The target is the secreted protein Hcp.

Target sequence: MPTPAYMTIEGTQQGLLTKGALSEASVGNTWQRGHEDQILVQQISHAITVPGGVQTGQRMHKPVIITKTLDKSSPLINTALSNGESLKNCRIEFFRYSGRGGQELFYTIELKNALIIGVDLLLPHCQDLSTAHFTQLERVHFAYETITWRHEIAGASGYDEWSGDSQL

Starting binder sequence: GKRRRIRRRLRRQSQSTFDEAGKSDAELEAFLDRALALKPSDRRGIVRVAVEAGFESTDDISALFHPVMHALKELHQ

Co-folded model of the target and the binder:
């Protein structure tokens, strides 16, 4: 069973959008020590593809799409969408259970010079038993200029910059 | 020239989104004209042009964002 990820979002206008997002004041009894200034990411979807028949080096970056619950960051995310606020850094941290106990950070995705370009709010049907364990959810779409990937334990890293000259 | 090459790439990158939405080639061409008329700094305009093309899904609109942003940055280099 995969564990949730944690995301930090810093904007050029509002500062740290995720400040207090997992604090008790924000999420009540589900607050998490050590992650108070992050959002809990329930699902993440991302793809980079090389379309068939396209010459070497042609790649298409899809936006990063996350699913999260409503928290203190939600109004600030909507404000960032409305204002077209540039995001200096978006860091997504993945944890796994360590064989020595506790959770360890093992994988990081960072987006640089990002932008929130869509927000979808969903309250699952309250009488639908198949979703009875879900709460209010929102999907947030991030465009970006630069993406990095790091395996924090193995020490491997990757980088790509979404620029006009990267399409060959 | 440069603008024609950029437009051709943007068309190619947008084609599947338009095809899957059942939109015509004429609608795609109009979208390309409007998108390439944007200033590079008008990142909200990218969303607006996609909505004007008749896209309602956040997924479809966001799929067009990177291709347009990339084209505008290259055009204005």
């Amino acid at each position: 069973m995969p564990t949730p990820a944690y995301m930090t979002i810093e904007g050029t206008q509002q500062g740290l959008l995720t400040k207090g997002a997992l604090s008790e004041a924000s999420v009540g009894n589900t607050w998490q020590r050590g992650h108070e200034d992050q959002i809990l990411v329930q699902q993440i979807s991302h793809a980079i593809t090389v379309p068939g028949g396209v010459q070497t080096g042609q790649r298409m970056h899809k936006p990063v799409i996350i699913t999260k619950t409503l928290d203190k960051s939600s109004p600030l995310i909507n404000t960032a969408l409305s204002n077209g606020e540039s995001l200096k850094n978006c860091r997504i941290e993945f944890f796994r259970y360590s064989g020595r106990g506790g959770q360890e950070l093992f994988y990081t995705i960072e987006l640089k010079n990002a932008l929130i370009i869509g927000v979808d709010l969903l309250l699952p049907h309250c009488q639908d038993l198949s979703t009875a364990h879900f709460t209010q959810l929102e999907r947030v779409h991030f465009a970006y200029e630069t993406i990095t990937w790091r395996h924090e334990i193995a020490g491997a890293s990757g980088y790509d910059e979404w620029s006009g000259d990267s399409q060959l | 020239g440069k603008r024609r090459r950029i437009r051709r790439r943007l068309r190619r990158q947008s084609q599947s989104t338009f095809d899957e939405a059942g939109k015509s080639d004429a609608e795609l061409e109009a979208f390309l004209d409007r998108a390439l008329a944007l200033k590079p700094s008008d990142r909200r305009g990218i969303v607006r042009v996609a909505v004007e093309a008749g896209f309602e899904s956040t997924d479809d609109i966001s799929a067009l964002f990177h291709p347009v942003m990339h084209a505008l940055k290259e055009l204005h280099q």

All structures and binding outcomes here are computational predictions, not measurements.

## Step 1: R44A

Binder residue R44, in helix 3, hydrogen-bonds to the backbone of Hcp S82 and lies against N83 and G84. Substituting alanine gives a predicted gain, and the variant becomes the incumbent, the design on which further substitutions are made. A44 only grazes Hcp G84 and L115, but the binder shifts, bringing its T58 and I61 against Hcp I117. The long arginine may have held it in a less favorable position.

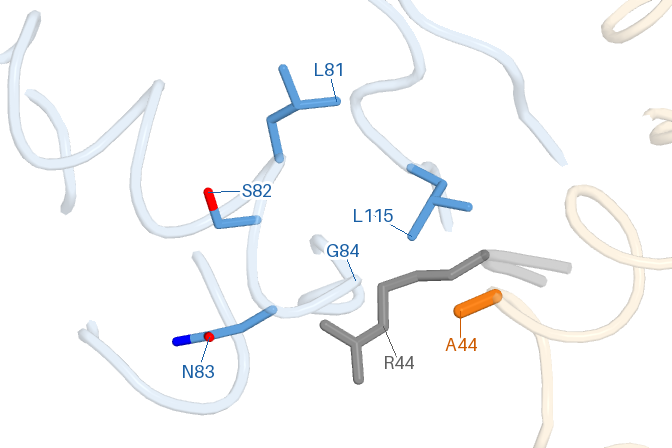
R44A near Hcp S82, N83, G84 and L115, with the old side chain gray, the new one orange and target residues blue. Each close-up shows one of several predicted models, with close polar atoms joined by dashes; the discussion ignores those that don't recur across predictions.

## Step 2: F65M

In binder helix 4, F65 rests on Hcp L115, A143 and Y144. With methionine, predicted affinity decreases sharply. M65 keeps the L115 and A143 contacts but loses Y144, and the binder shifts. A flexible, unbranched side chain may seat less firmly on this hydrophobic patch.

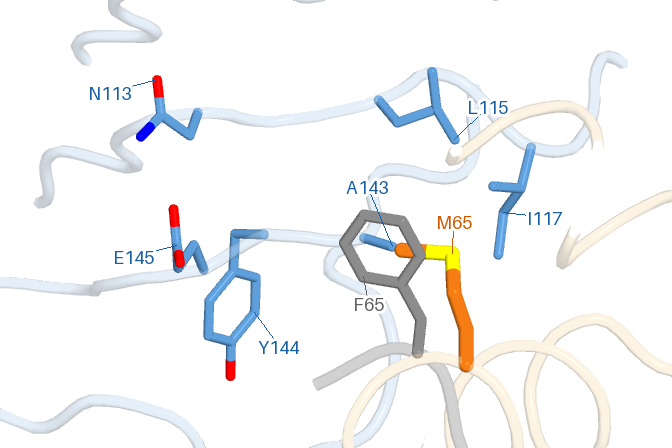
F65M beside Hcp L115, A143 and Y144.

## Step 3: S62F

The incumbent's S62, also in helix 4, hydrogen-bonds to the backbone of Hcp H61 and touches K62 and P63. Phenylalanine is predicted to impair binding. The ring reaches Hcp A143 and Y144, but the hydrogen bond disappears and binder residues I61, A63 and F65 each lose packing. Its bulk probably pushes these neighbors off the target.

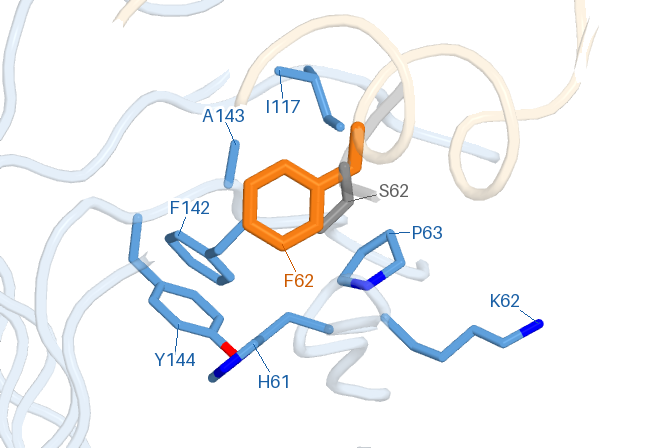
S62F among Hcp H61, K62, P63, A143 and Y144.

## Step 4: R9E/R43W/H70W

Binder R9, in helix 1, skims Hcp S163 to S166, and R43, in helix 3, touches Hcp N113. H70, in helix 4, contacts Hcp E145 and W162 and hydrogen-bonds to the E145 backbone. Together the substitutions bring a large predicted loss. The binder docks differently, with W43 on Hcp L115 and E145, W70 on M60 and W162, and E9 hardly engaged. Losing the histidine's hydrogen bond may contribute, but the effects cannot be separated.

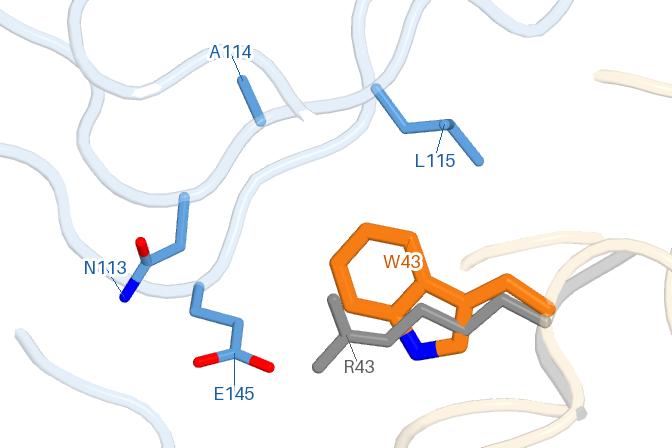
R43W near Hcp N113, L115 and E145, with the old binder superimposed on the new pose.

## Step 5: I61Y

Binder I61, in helix 4, sits against Hcp I117. Predicted binding is much weaker with tyrosine. Y61 scarcely reaches I117, and the binder shifts, breaking the hydrogen bond from its T58 to Hcp H141. The large, rigid ring may not fit the incumbent's arrangement.

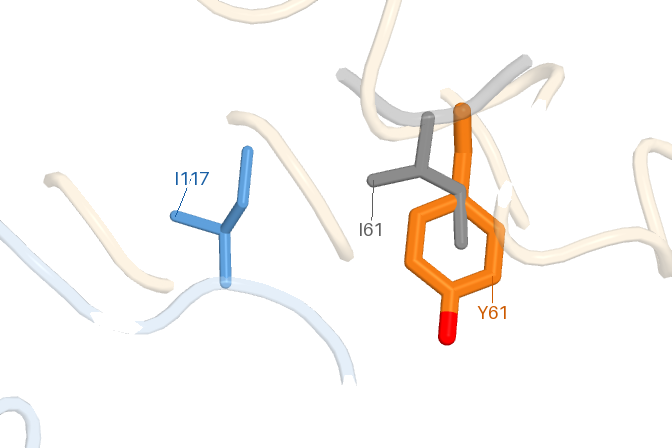
I61Y beside Hcp I117, with the old binder superimposed on the new pose.

## Step 6: F65S

Serine replaces the binder ring that covers Hcp L115, A143 and Y144. The result is a large predicted loss. In the shifted complex, S65 touches only Hcp I117, and binder S62 loses its hydrogen bond. A small polar group probably covers this nonpolar surface poorly.

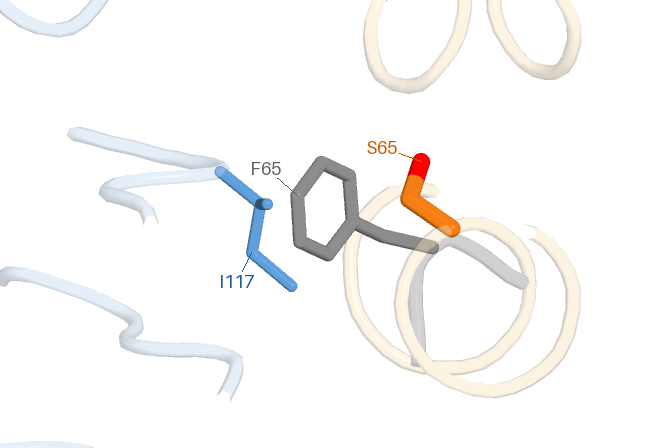
F65S near Hcp I117, with the old binder overlaid on the new pose.

## Step 7: A63I

Binder A63, in helix 4, touches Hcp M60 and makes a backbone-to-backbone hydrogen bond with H61. With isoleucine, predicted affinity increases, making R44A/A63I the incumbent. I63 preserves both interactions and adds packing against Hcp K62, which binder D59 now touches too. The larger hydrophobic side chain likely buries more of the methionine and the lysine's aliphatic stem.

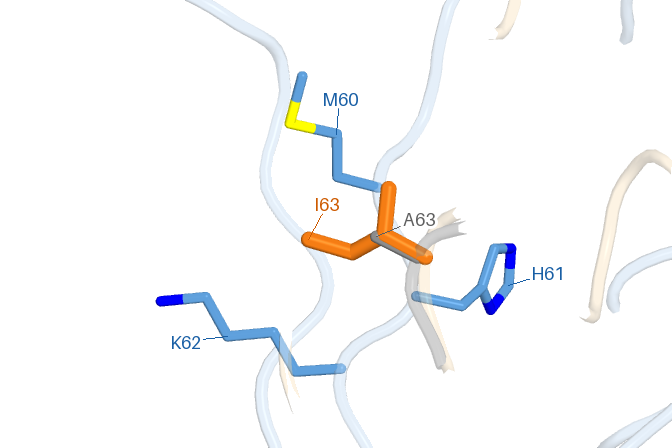
A63I beside Hcp M60, H61 and K62.

## Step 8: S62L

Leucine replaces the binder serine that bonds to the Hcp H61 backbone and touches K62 and P63. It is predicted to impair binding severely. L62 reaches Hcp A143, but binder I63 loses its backbone hydrogen bond and its contact with K62. As with phenylalanine, added bulk seems to disturb the neighbors.

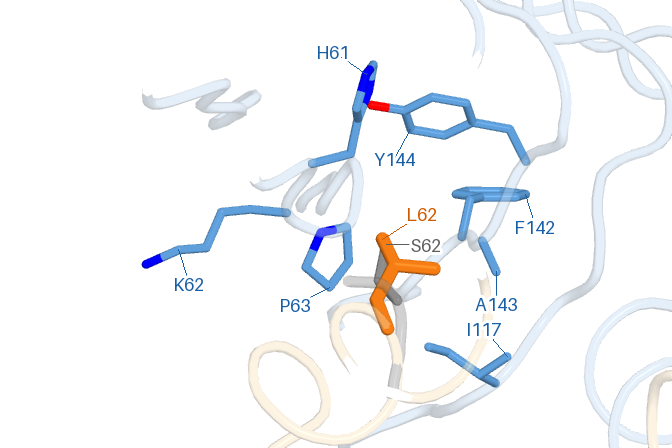
S62L among Hcp H61, K62, P63 and A143.

## Step 9: I61M

Binder I61, still against Hcp I117, becomes methionine. Predicted affinity is essentially unchanged, and the incumbent stays. M61 makes little contact with I117, so that contact appears dispensable. Tyrosine's penalty more likely reflects its shape, whereas methionine can bend aside.

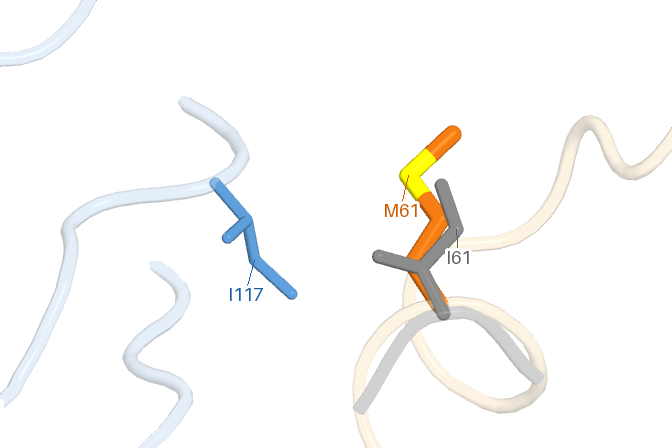
I61M beside Hcp I117.

## Step 10: R9T/R12N/T58V

In binder helix 1, R9 hydrogen-bonds to the backbone of Hcp G164, and the R12 backbone bonds to Hcp Q58. In helix 4, T58 touches Hcp I117 and H141 and hydrogen-bonds to the latter. Predicted binding is far weaker for this combination. T9 now bonds to Q58, N12 is barely in contact, and V58 retains only packing against H141. Valine resembles threonine in shape but lacks its hydroxyl, which could explain the loss, as could the removal of the arginines.

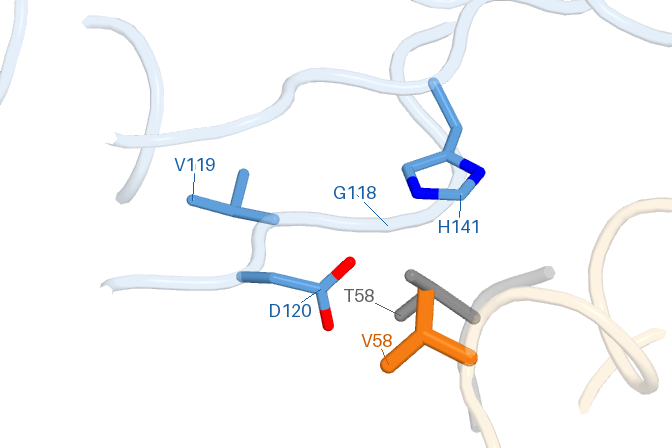
T58V near Hcp G118, D120 and H141, with the old binder overlaid on the new pose.

## Step 11: I61P

Proline takes the place of binder I61, the neighbor of Hcp I117. Predicted affinity decreases steeply. No reliable complex emerges, so new contacts cannot be assigned. Proline lacks the backbone NH needed for helical hydrogen bonding and probably distorts helix 4.

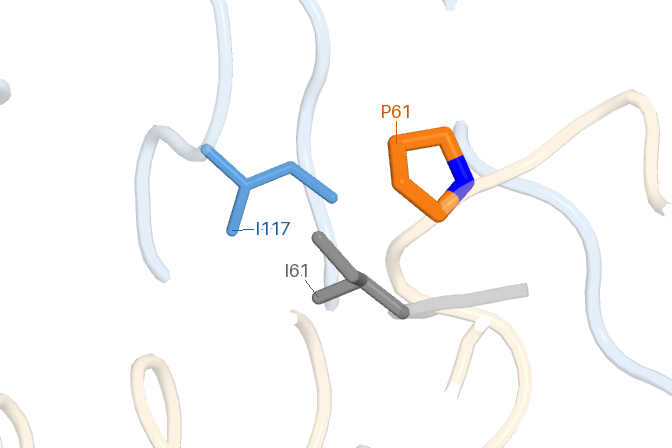
I61P near Hcp I117, with the variant superimposed on the earlier design's pose.

## Step 12: S62A

Alanine removes the hydroxyl of binder S62, which bonds to the Hcp H61 backbone beside K62 and P63. Predicted binding holds about level, and the incumbent keeps serine. A62 touches Hcp K62, P63 and A143 without that bond, suggesting that small size matters more here than hydrogen bonding.

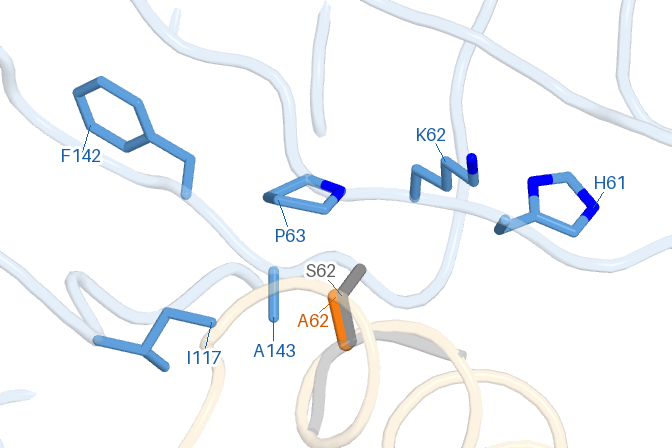
S62A among Hcp H61, K62, P63 and A143.

## Step 13: S62W/I63V/H66N

Binder S62 and I63 engage Hcp M60 to P63. Further along helix 4, H66 contacts Hcp H61, Y144, E145 and W162 and hydrogen-bonds to the E145 backbone. The combination gives a large predicted loss, and the binder cannot be placed with confidence. Crowding by tryptophan would agree with the other bulky substitutions at position 62, though I63V and H66N may contribute.

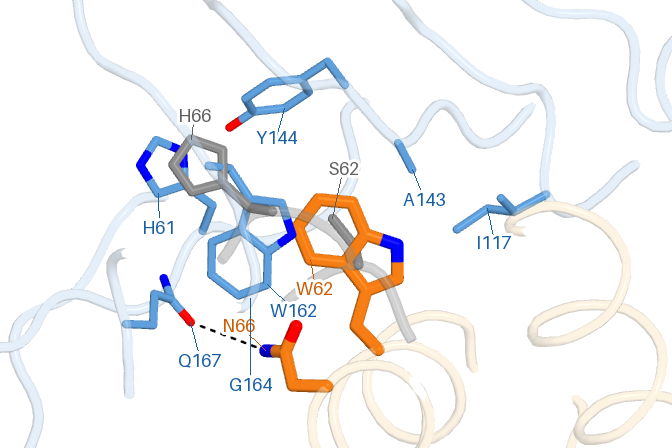
S62W and H66N with Hcp H61, I117, A143, Y144 and W162.

## Step 14: S16A/D59E/F65I

Binder S16, in helix 1, brushes Hcp P51 and M60. In helix 4, D59 touches Hcp K62, and F65 covers L115, A143 and Y144. The substitutions are predicted to improve binding, and all three enter the incumbent. A16 remains peripheral, E59 forms a salt bridge with K62, and I65 packs against A143 alone, while binder M69 gains contact with Y144. Charge pairing or repacking around the branched isoleucine could be responsible, but this step isolates neither.

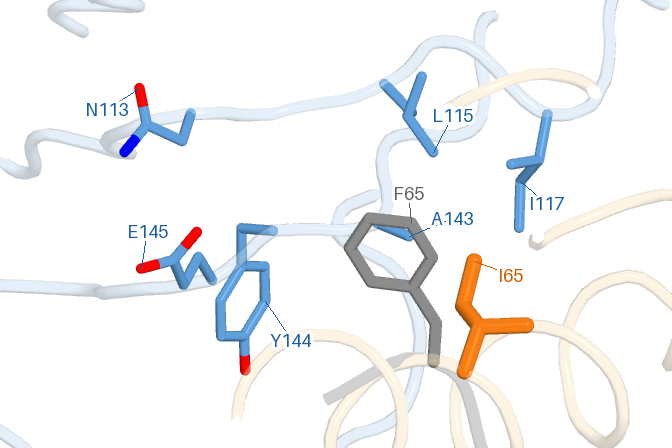
F65I beside Hcp L115, A143 and Y144.

## Step 15: E59D

Binder E59, which lies against Hcp K62 in a salt bridge, returns to aspartate. Predicted affinity is about the same, so the incumbent keeps glutamate. D59 makes the same contacts, salt bridge included. The previous gain therefore probably owes more to F65I, S16A or both than to the longer acid.

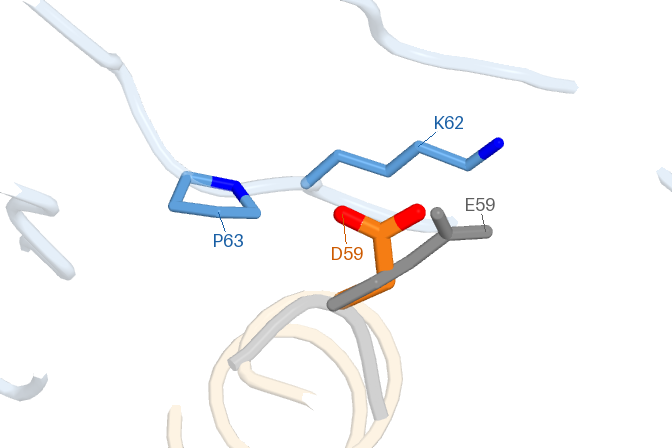
E59D beside Hcp K62 and P63.

## What Hcp wants from a binder

The best design of the series is S16A/R44A/D59E/A63I/F65I, with a confidently modelled interface and far stronger predicted binding than the start.

Final binder sequence: GKRRRIRRRLRRQSQATFDEAGKSDAELEAFLDRALALKPSDRAGIVRVAVEAGFESTEDISILIHPVMHALKELHQ

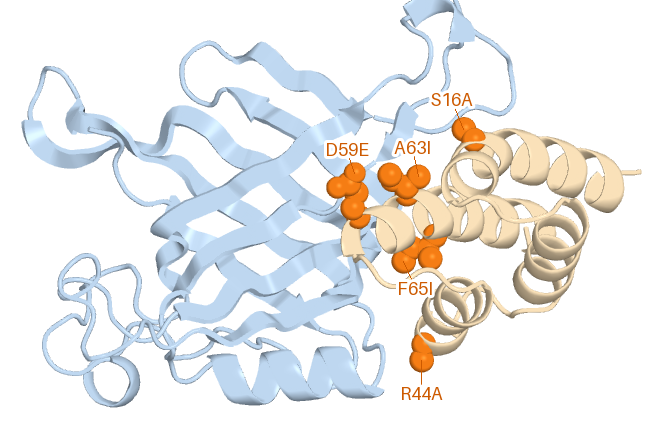
The final complex, with Hcp pale blue, the binder pale orange and side chains that differ from the start as orange spheres.

Binder helix 4 carries the interface, spanning Hcp M60 to P63, I117, H141, A143 to E145 and W162. The predictions favor a small residue at binder position 62 (serine or alanine), isoleucine over alanine at 63, and either acid at 59, facing Hcp K62. Position 65 appears to suit a ring or branched hydrophobe, although isoleucine appears only alongside other substitutions. Position 61 accepts isoleucine or methionine. In helix 3, alanine is favored over arginine at 44.

The final model also has hydrogen bonds from binder T58 to Hcp H141, from R43 to the Hcp N113 backbone, and from H66 and H70 to the Hcp E145 backbone, plus a salt bridge from binder K73 to E145. None of these binder residues is tested alone, so keeping them is a cautious default.

The predictions disfavor bulk at binder position 62, tyrosine or proline at 61, and methionine or serine at 65. Extra contacts at one position seem to help only when its neighbors keep theirs.